Biochemist: The target is a NUDIX hydrolase from Micrococcales, possibly one domain of it: MSAESFEQPLVSVDVVPLHLGADGTLRVTLGPRQFAPHLGEPALPGVLMGRERSVEAAARALRTKTGIEAEVLLRDVGVFDSPARDPRGPTMAVTKLALGPARDLAPGPPALAVPVAALGPLPFDHAAMIAAAVRSLAAQIWQDREMARALLGAEFTTRTATALQRELEQAAGQAVRADASNMKRRLLATGWVRPTDRVALPEGATGRPSTVWEWEPGTA

The starting design is a nanobody: QVQLQESGGGLVQAGGSLRLSCAASGTSISTYVGGWYRQAPGKEREFVATIDSGGSTLYADSVKGRFTISRDNAKNTVYLQMNSLKPEDTAVYYCAVTRFSPSSRAGYKAYWGQGTQVTVSS

Modelled complex:
């Protein structure tokens, strides 16, 4: 009988903080690593969980690694447990997605808000975590009112929702088909939002203004 | 066939400068993120700098203010200007061009060069 000594990986909690930039692009918040390996490189906020619950560790990671102190929506993404993912030793990552407005998720230096479309290699398997988080968002956003509200905010335009949906379709490996007409139908079908009589352009956008949407009170 | 060829490495005294070039063939890099990474003996490959397709740059803290990444899409080339070199900058420097690809296992598609040695003597 082998000894029943079970070596266990350390457990980290890594967070993918996503928001929409003013231009409607999906952005991830990174912070400079505080320790070797990869000291100073942009990376996802992450901490070892220790004795904490994973949601508490996620909040600590956001605060200490990126300066995000606001309460933000969290959702589970998955587990990343490749044996060699962390050269310091076996580590299993419990990865979460954080959603909210730019003012909560992009606090400024030393944190960086990078368009997901502009990402390359990152320390460890962080790029794979971001990819998984974006796929999860693409699969769930129109089934989860809280996710949509956290990302789109209190008001948003048809143009912003369309640009987001196009980015998510591309990330999911789907034909990119979102346009203003079919996005309006999707928004109405949720029962979550209603069009207003106002139009707006997102900051930096050109072309015609598009309809401003707001959330129905007390809907689910 | 996509290939990246680094050049411009060599031996230099501390305080000196080098300019690395990364010429790509087999695809246009205009829509890719260009990047430089380095690996010293016995260490993990580490990020040095990136430049996205719109020209926005990121730098590792250890090189900020001393190194400058740039791109010339007409020449299909990414550059790294390295000034005020220190012995701790000694490494093999790798060029990469990458695109976020959330359908891939790694989360991106990348092409890598073979590397060029930079040695900074005291």
């Amino acid at each position: 009988m082998s000894a029943e000594s079970f070596e266990q990986p350390l457990v980290s909690v890594d967070v993918v903080p996503l928001h929409l930039g003013a231009d409607g692009t999906l952005r991830v918040t990174l912070g400079p690593r505080q320790f070797a390996p990869h000291l100073g490189e942009p990376a996802l906020p992450g901490v070892l969980m220790g004795r904490e619950r994973s949601v508490e560790a996620a909040a600590r990671a956001l605060r200490t690694k990126t300066g995000i102190e606001a309460e933000v929506l969290l959702r589970d993404v998955g587990v990343f447990d490749s044996p060699a993912r962390d050269p310091r030793g076996p580590t299993m990552a419990v990865t979460k997605l954080a959603l909210g407005p730019a003012r909560d998720l992009a606090p400024g230096p030393p944190a960086l808000a990078v368009p997901v479309a502009a990402l390359g290699p990152l320390p460890f398997d962080h790029a794979a975590m971001i990819a998984a988080a974006v796929r999860s968002l693409a699969a769930q956003i129109w089934q989860d009112r809280e996710m949509a509200r956290a990302l789109l905010g209190a008001e948003f335009t048809t143009r912003t929702a369309t640009a987001l949906q196009r980015e998510l379709e591309q990330a999911a490996g789907q034909a990119v088909r979102a346009d203003a007409s079919n996005m309006k139908r999707r928004l109405l079908a949720t029962g979550w939002v209603r069009p207003t009589d106002r139009v707006a352009l997102p900051e930096g956008a050109t072309g015609r203004p598009s309809t401003v949407w707001e959330w129905e009170p007390g809907t689910a | 066939q996509v290939q990246l060829q680094e050049s411009g490495g060599g031996l230099v005294q501390a305080g000196g400068s080098l300019r690395l070039s990364c010429a790509a063939s087999g695809t246009s890099i205009s829509t890719y993120v260009g990047g430089w990474y380095r690996q010293a003996p016995g260490k993990e490959r580490e990020f040095v700098a990136t430049i996205d397709s719109g020209g926005s740059t990121l730098y590792a803290d250890s090189v900020k203010g001393r190194f400058t990444i740039s791109r010339d899409n007409a020449k299909n080339t990414v550059y790294l200007q390295m000034n005020s070199l220190k012995p701790e900058d000694t490494a093999v420097y790798y060029c990469a061009v990458t695109r976020f690809s959330p359908s891939s296992r790694a989360g991106y598609k990348a092409y890598w060069g073979q590397g060029t040695q930079v040695t900074v003597s005291s």

How does it sit on the target?

Structural biologist: It uses mainly CDR3 and one framework face. Numbering each chain sequentially, with no antibody scheme, CDR3's Phe100 lies against the target's Val116, Ala117, Leu119, Ile130 and Ala131. The binder's Tyr37, Thr98, Tyr108 and Trp112 gather around target Pro121, while its Val33 and Asp52 meet target Ala118. All structures and effects here are computed by a model that predicts and rates the interface, and none is measured.

Biochemist: Each replacement goes into the best design so far, the parent. What does Ala96Phe do, at the base of CDR3?

Structural biologist: It is predicted to diminish binding. Ala96 has no stable contact with the target, and the model cannot place the phenylalanine design reliably. The ring may not fit among its neighbours in this parent.

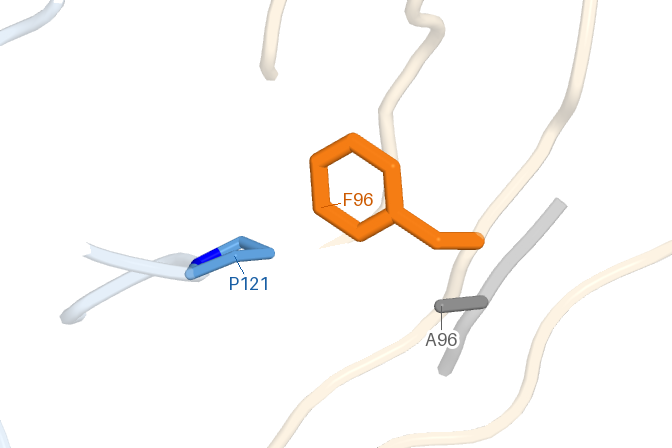
Ala96Phe near target Pro121, with the old side chain gray, the new one orange and the target blue. Dashes in these pictures mark polar contacts in a single prediction; only those that persist from model to model count as bonds in the text.

Biochemist: And Ala110Ser, toward the other end of CDR3?

Structural biologist: Computed binding goes down. Ala110 makes no lasting contact, and the serine design has an uncertain position on the target, so contacts don't explain the loss.

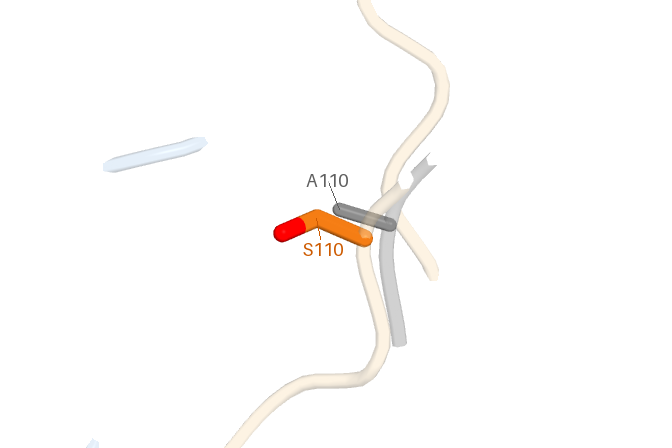
Ala110Ser, with no target residue close enough to draw.

Biochemist: What about Phe100Val?

Structural biologist: Computed binding goes down sharply. Phenylalanine spans the hydrophobic patch between the target's Val116 loop and its Ile130 helix, whereas valine yields no dependable complex. A short, branched side chain probably cannot cover both sides.

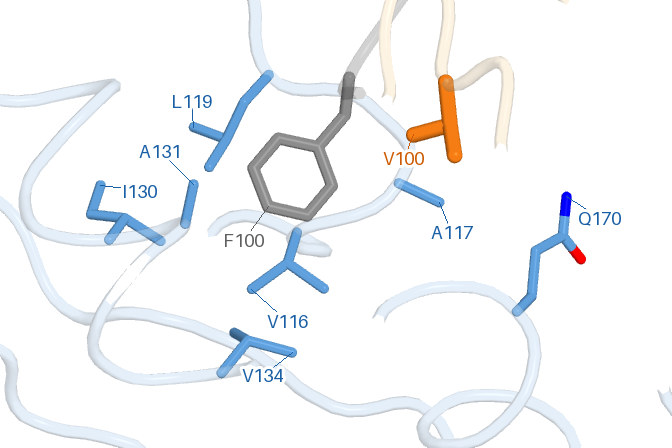
Phe100Val laid onto the parent's pose, with target Val116, Leu119, Ile130 and Ala131.

Biochemist: And Phe100Trp?

Structural biologist: It is predicted to boost binding, and this design becomes the parent. Tryptophan touches the same target residues as phenylalanine: Val116, Ala117, Leu119, Ile130 and Ala131. Its broader ring system plausibly buries this nonpolar surface more fully.

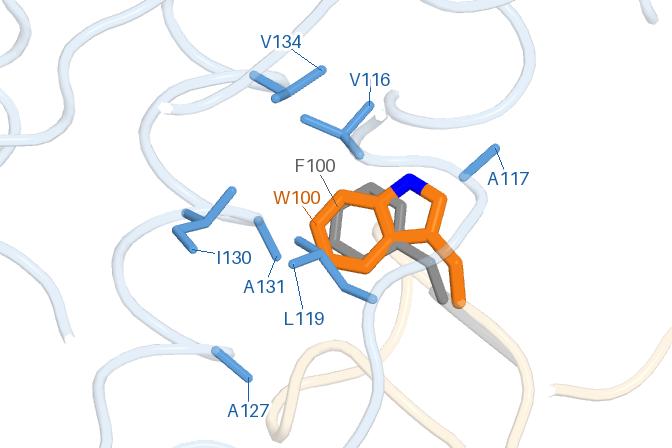
Phe100Trp among target Val116, Ala117, Leu119, Ile130 and Ala131.

Biochemist: How does Ala106Ser fare, further along CDR3?

Structural biologist: It is predicted to diminish binding greatly. Ala106 forms a backbone-to-backbone hydrogen bond with target Ala128, and with serine the model finds no convincing arrangement. Serine has the same backbone groups, so perhaps the close approach to the helix leaves little room for a hydroxyl.

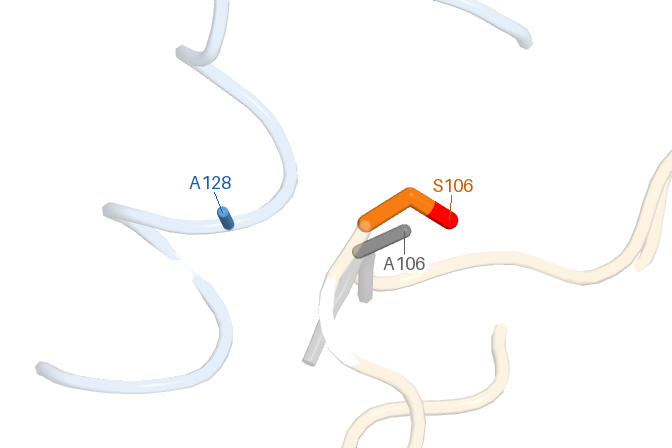
Ala106Ser beside target Ala128.

Biochemist: What happens with Trp100Ile?

Structural biologist: Computed binding goes down steeply. Tryptophan's contacts across the target's loop and helix give way to an uncertain complex. Isoleucine is strongly hydrophobic, which suggests that this property alone is not enough here.

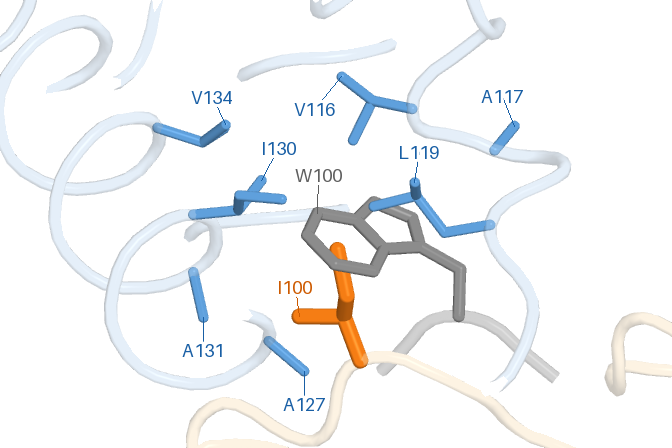
Trp100Ile with target Val116, Leu119, Ile130 and Val134.

Biochemist: And Trp100Leu, which branches farther from the backbone?

Structural biologist: That too is predicted to diminish binding greatly, so Trp100 stays. The leucine design has no reliable seat on the patch that tryptophan covers. With valine, isoleucine and leucine all faring badly, the likely requirement is a large, flat aromatic surface.

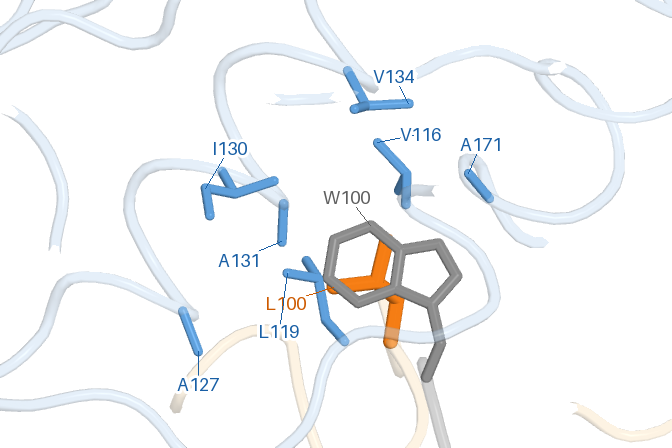
Trp100Leu with target Val116, Leu119, Ile130 and Ala131.

Biochemist: In CDR2, what does Leu58Tyr do?

Structural biologist: Computed binding goes down by a wide margin. Leu58 only grazes target Pro42 and Leu112 in this parent, yet the tyrosine design cannot be placed with confidence. Its long, rigid ring may be the wrong shape for the space beside those strand residues.

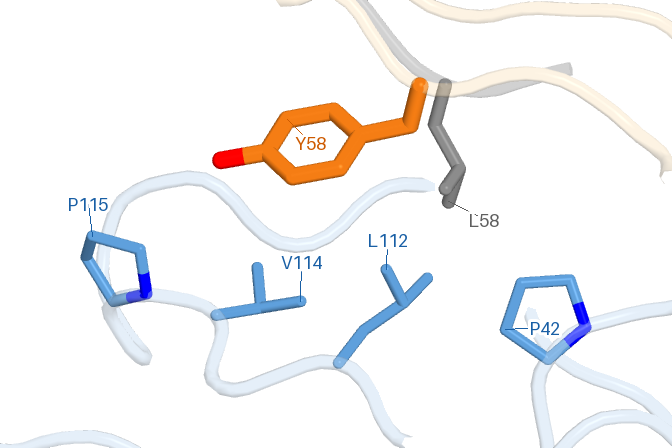
Leu58Tyr near target Pro42, Leu112, Val114 and Pro115.

Biochemist: Back in CDR3, what about Ser103Thr?

Structural biologist: It is predicted to diminish binding. Serine lightly brushes target Arg135, Gln170, Ala171 and Gly173, and threonine does much the same, exchanging Gln170 for Ala172. The binder's neighbouring Pro102 loses its contact with target Ala131, so the added methyl may nudge the loop.

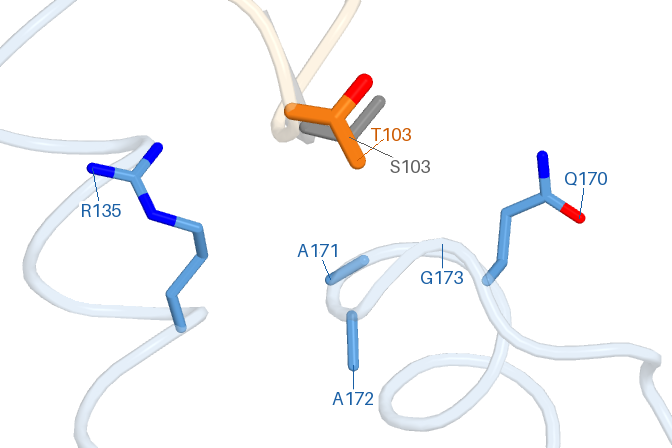
Ser103Thr near target Arg135 and the stretch from Gln170 to Gly173.

Biochemist: What is the effect of Pro102Val?

Structural biologist: Computed binding goes down heavily. Proline rests against target Ala131 and Ala171 while its backbone hydrogen-bonds to Arg135, and the valine design has no well-defined binding mode. Proline's ring restricts the backbone and probably holds CDR3 in a shape that reaches these helical residues.

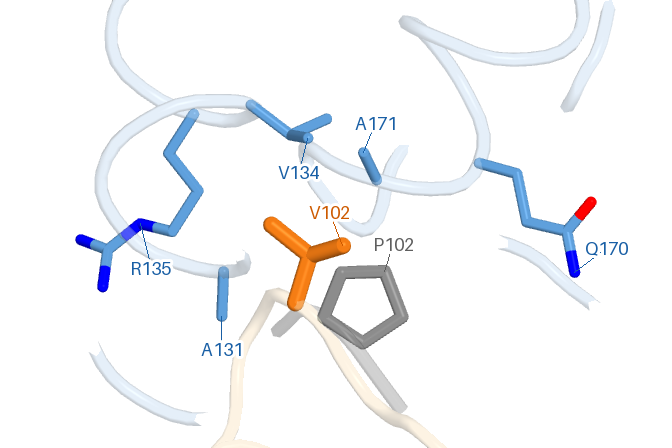
Pro102Val with target Ala131, Arg135, Gln170 and Ala171.

Biochemist: How about Tyr108Gln, also in CDR3?

Structural biologist: Computed binding goes up, making this the new parent. Tyrosine lies against target Pro121 and Ala127. Glutamine keeps the Ala127 contact and hydrogen-bonds to the backbone of target Leu119 and Gly120, so its flexible amide seems a better match for that loop.

Elsewhere, binder Glu44 gains contact with target Pro37 and a hydrogen bond to the His38 backbone, and binder Thr98 meets target Gly120. The binder's Trp100 and Pro102 lose touch with target Leu119 and Ala131, respectively. The gain may partly reflect this wider resettling.

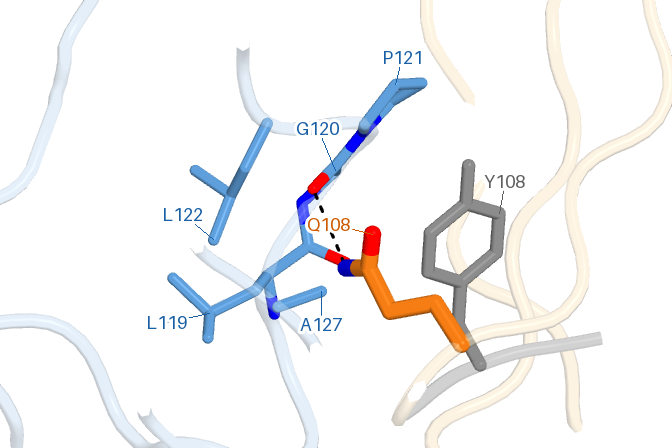
Tyr108Gln with target Leu119, Gly120, Pro121 and Ala127.

Biochemist: What does Asp52Ser do in CDR2?

Structural biologist: It is predicted to diminish binding. Aspartate sits against target Ala118, while serine makes no consistent contact, presumably because it is too short.

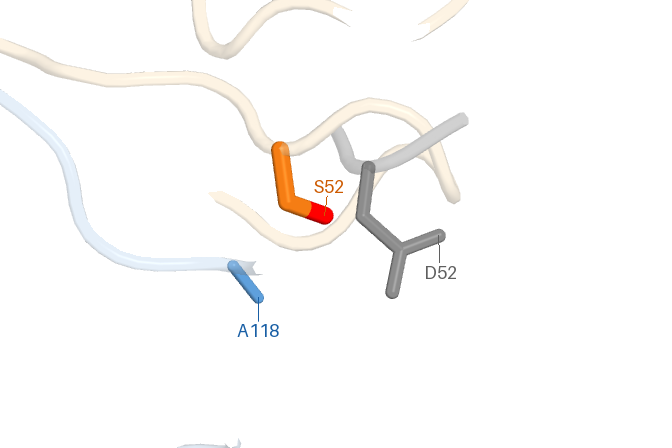
Asp52Ser beside target Ala118.

Biochemist: And Asp52Glu?

Structural biologist: Computed binding goes down sharply. Glutamate keeps the charge, but in place of aspartate's fit against target Ala118 there is no trustworthy pose. Together with serine, this suggests that side-chain length matters in both directions.

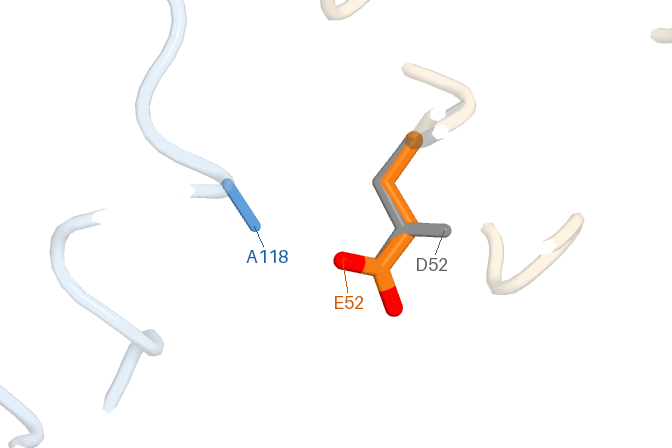
Asp52Glu laid onto the parent's pose, beside target Ala118.

Biochemist: What about Ser56Glu, in the same loop?

Structural biologist: It is predicted to diminish binding greatly. Ser56 has no regular partner on the target, and the glutamate design's placement is uncertain. The contacts offer no explanation, though added charge or a changed loop shape could be involved.

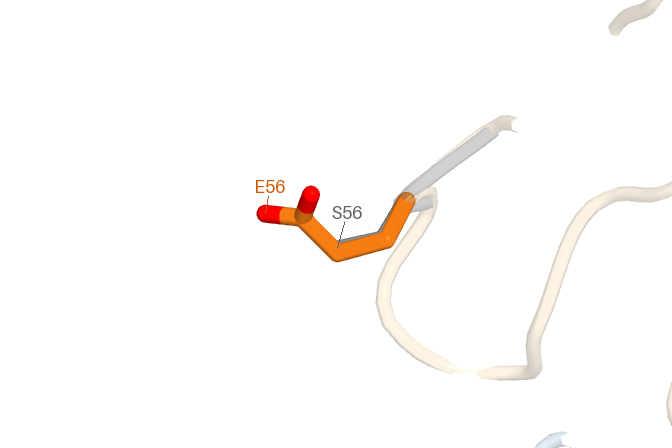
Ser56Glu laid onto the parent's pose, with no target residue close enough to draw.

Biochemist: How does Ala96Phe fare in the present parent?

Structural biologist: Here it is predicted to boost binding, and it is carried forward. Alanine now just reaches target Pro121, and phenylalanine settles against it, a common pairing of aromatic and proline rings. Binder Tyr37 leaves Pro121 to contact and hydrogen-bond with target Glu41.

The same replacement lowers computed binding in the starting design, which lacks Phe100Trp/Tyr108Gln. Removing the binder's Tyr108 from beside Pro121 may make room for the new ring, although no design separates the influence of those two replacements on this one.

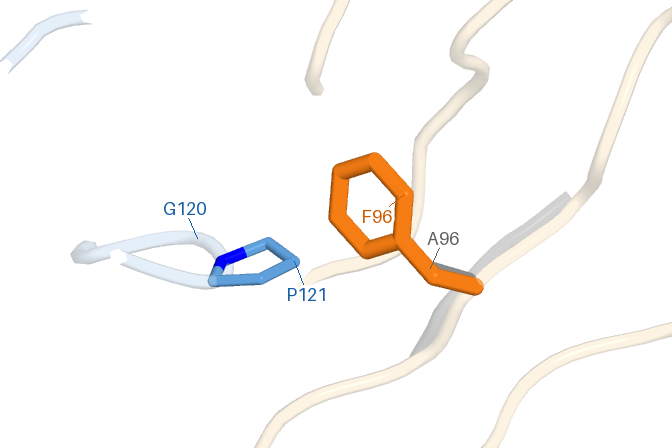
Ala96Phe with target Gly120 and Pro121.

Biochemist: What happens with Leu58Val?

Structural biologist: Computed binding goes down a long way. Leucine contacts target Leu112, whereas valine meets Val114 and Pro115. Binder Phe47 picks up target Pro42 and Leu112, and binder Glu44 reaches target Leu39. However, the hydrogen bonds from binder Tyr37 to target Glu41 and from binder Thr98 to target Leu119 disappear, along with Thr98's contact with Pro121. Given the tyrosine result, leucine's size and shape probably help seat the whole face.

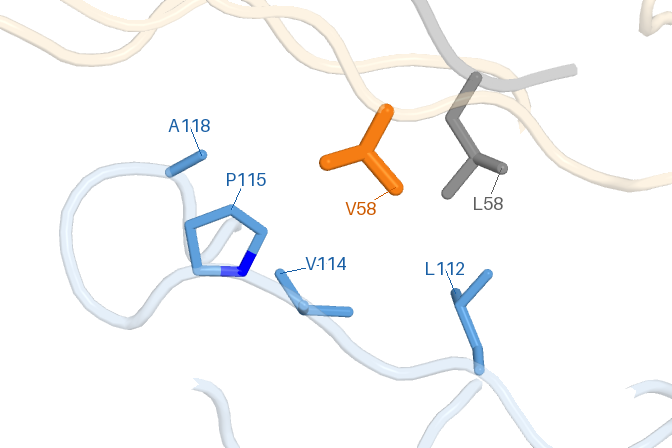
Leu58Val near target Leu112, Val114, Pro115 and Ala118.

Biochemist: And Thr98Asn, in CDR3?

Structural biologist: It is predicted to diminish binding greatly. Like threonine, asparagine touches target Gly120 and Pro121 and hydrogen-bonds to the Leu119 backbone, and it adds a bond to the Gly120 backbone. Binder Trp100 trades its contact with target Ala117 for a hydrogen bond to the Ala171 backbone, binder Pro102 moves from target Gln170 to Ala172, and binder Ser104 loses its backbone bond to target Arg135. CDR3 may be shifting unfavorably, but the contacts don't account for so large a drop.

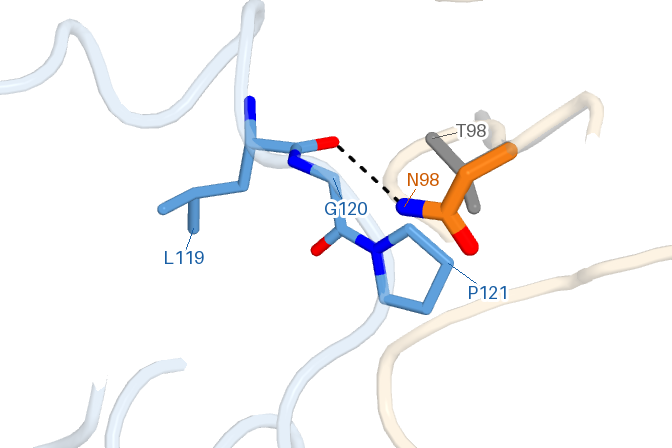
Thr98Asn with target Leu119, Gly120 and Pro121.

Biochemist: Which design comes out best overall?

Structural biologist: Ala96Phe/Phe100Trp/Tyr108Gln, with computed binding far above the starting design's and a confidently predicted interface. Its sequence is: QVQLQESGGGLVQAGGSLRLSCAASGTSISTYVGGWYRQAPGKEREFVATIDSGGSTLYADSVKGRFTISRDNAKNTVYLQMNSLKPEDTAVYYCFVTRWSPSSRAGQKAYWGQGTQVTVSS

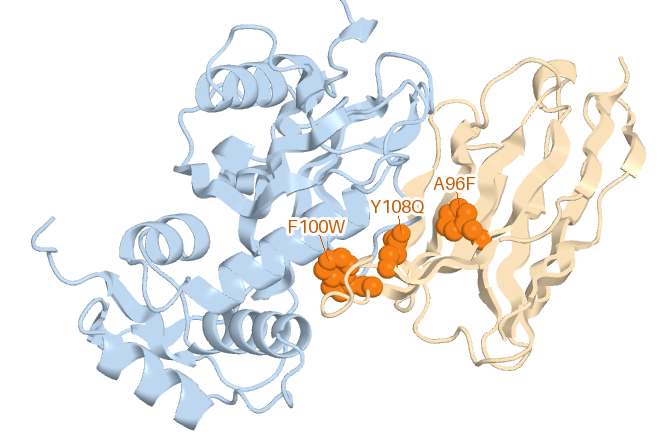
The whole final complex, with the target pale blue, the binder pale orange and the Ala96Phe/Phe100Trp/Tyr108Gln side chains as orange spheres.

Biochemist: So what does this target want from a binder?

Structural biologist: The predictions favor a large aromatic at binder position 100, preferably tryptophan, over the target's Val116, Ala117, Ile130, Ala131 and Val134. Along the target loop from Leu119 to Pro121, they favor Thr98 and Gln108 as hydrogen-bond partners for the backbone, and the rings of Phe96 and Trp112 against the proline. Phe96 helps only in the parent that already has Trp100 and Gln108.

The binder's Pro102, Ser104 and Ala106 supply backbone hydrogen bonds to target Arg135 and Ala128, with rigid proline and small alanine preferred to the alternatives tried. In CDR2, the medium-sized Asp52 and Leu58 suit target Ala118 and Leu112. Framework Tyr37 and Arg45 engage target Glu41 through a hydrogen bond and a salt bridge, though no replacement tests them.

The predictions argue against aliphatic side chains at binder position 100, larger or smaller ones at 52 and 58, and glutamate at 56. They also disfavor seemingly mild CDR3 replacements: asparagine at 98, threonine at 103, and serine at 106 or 110.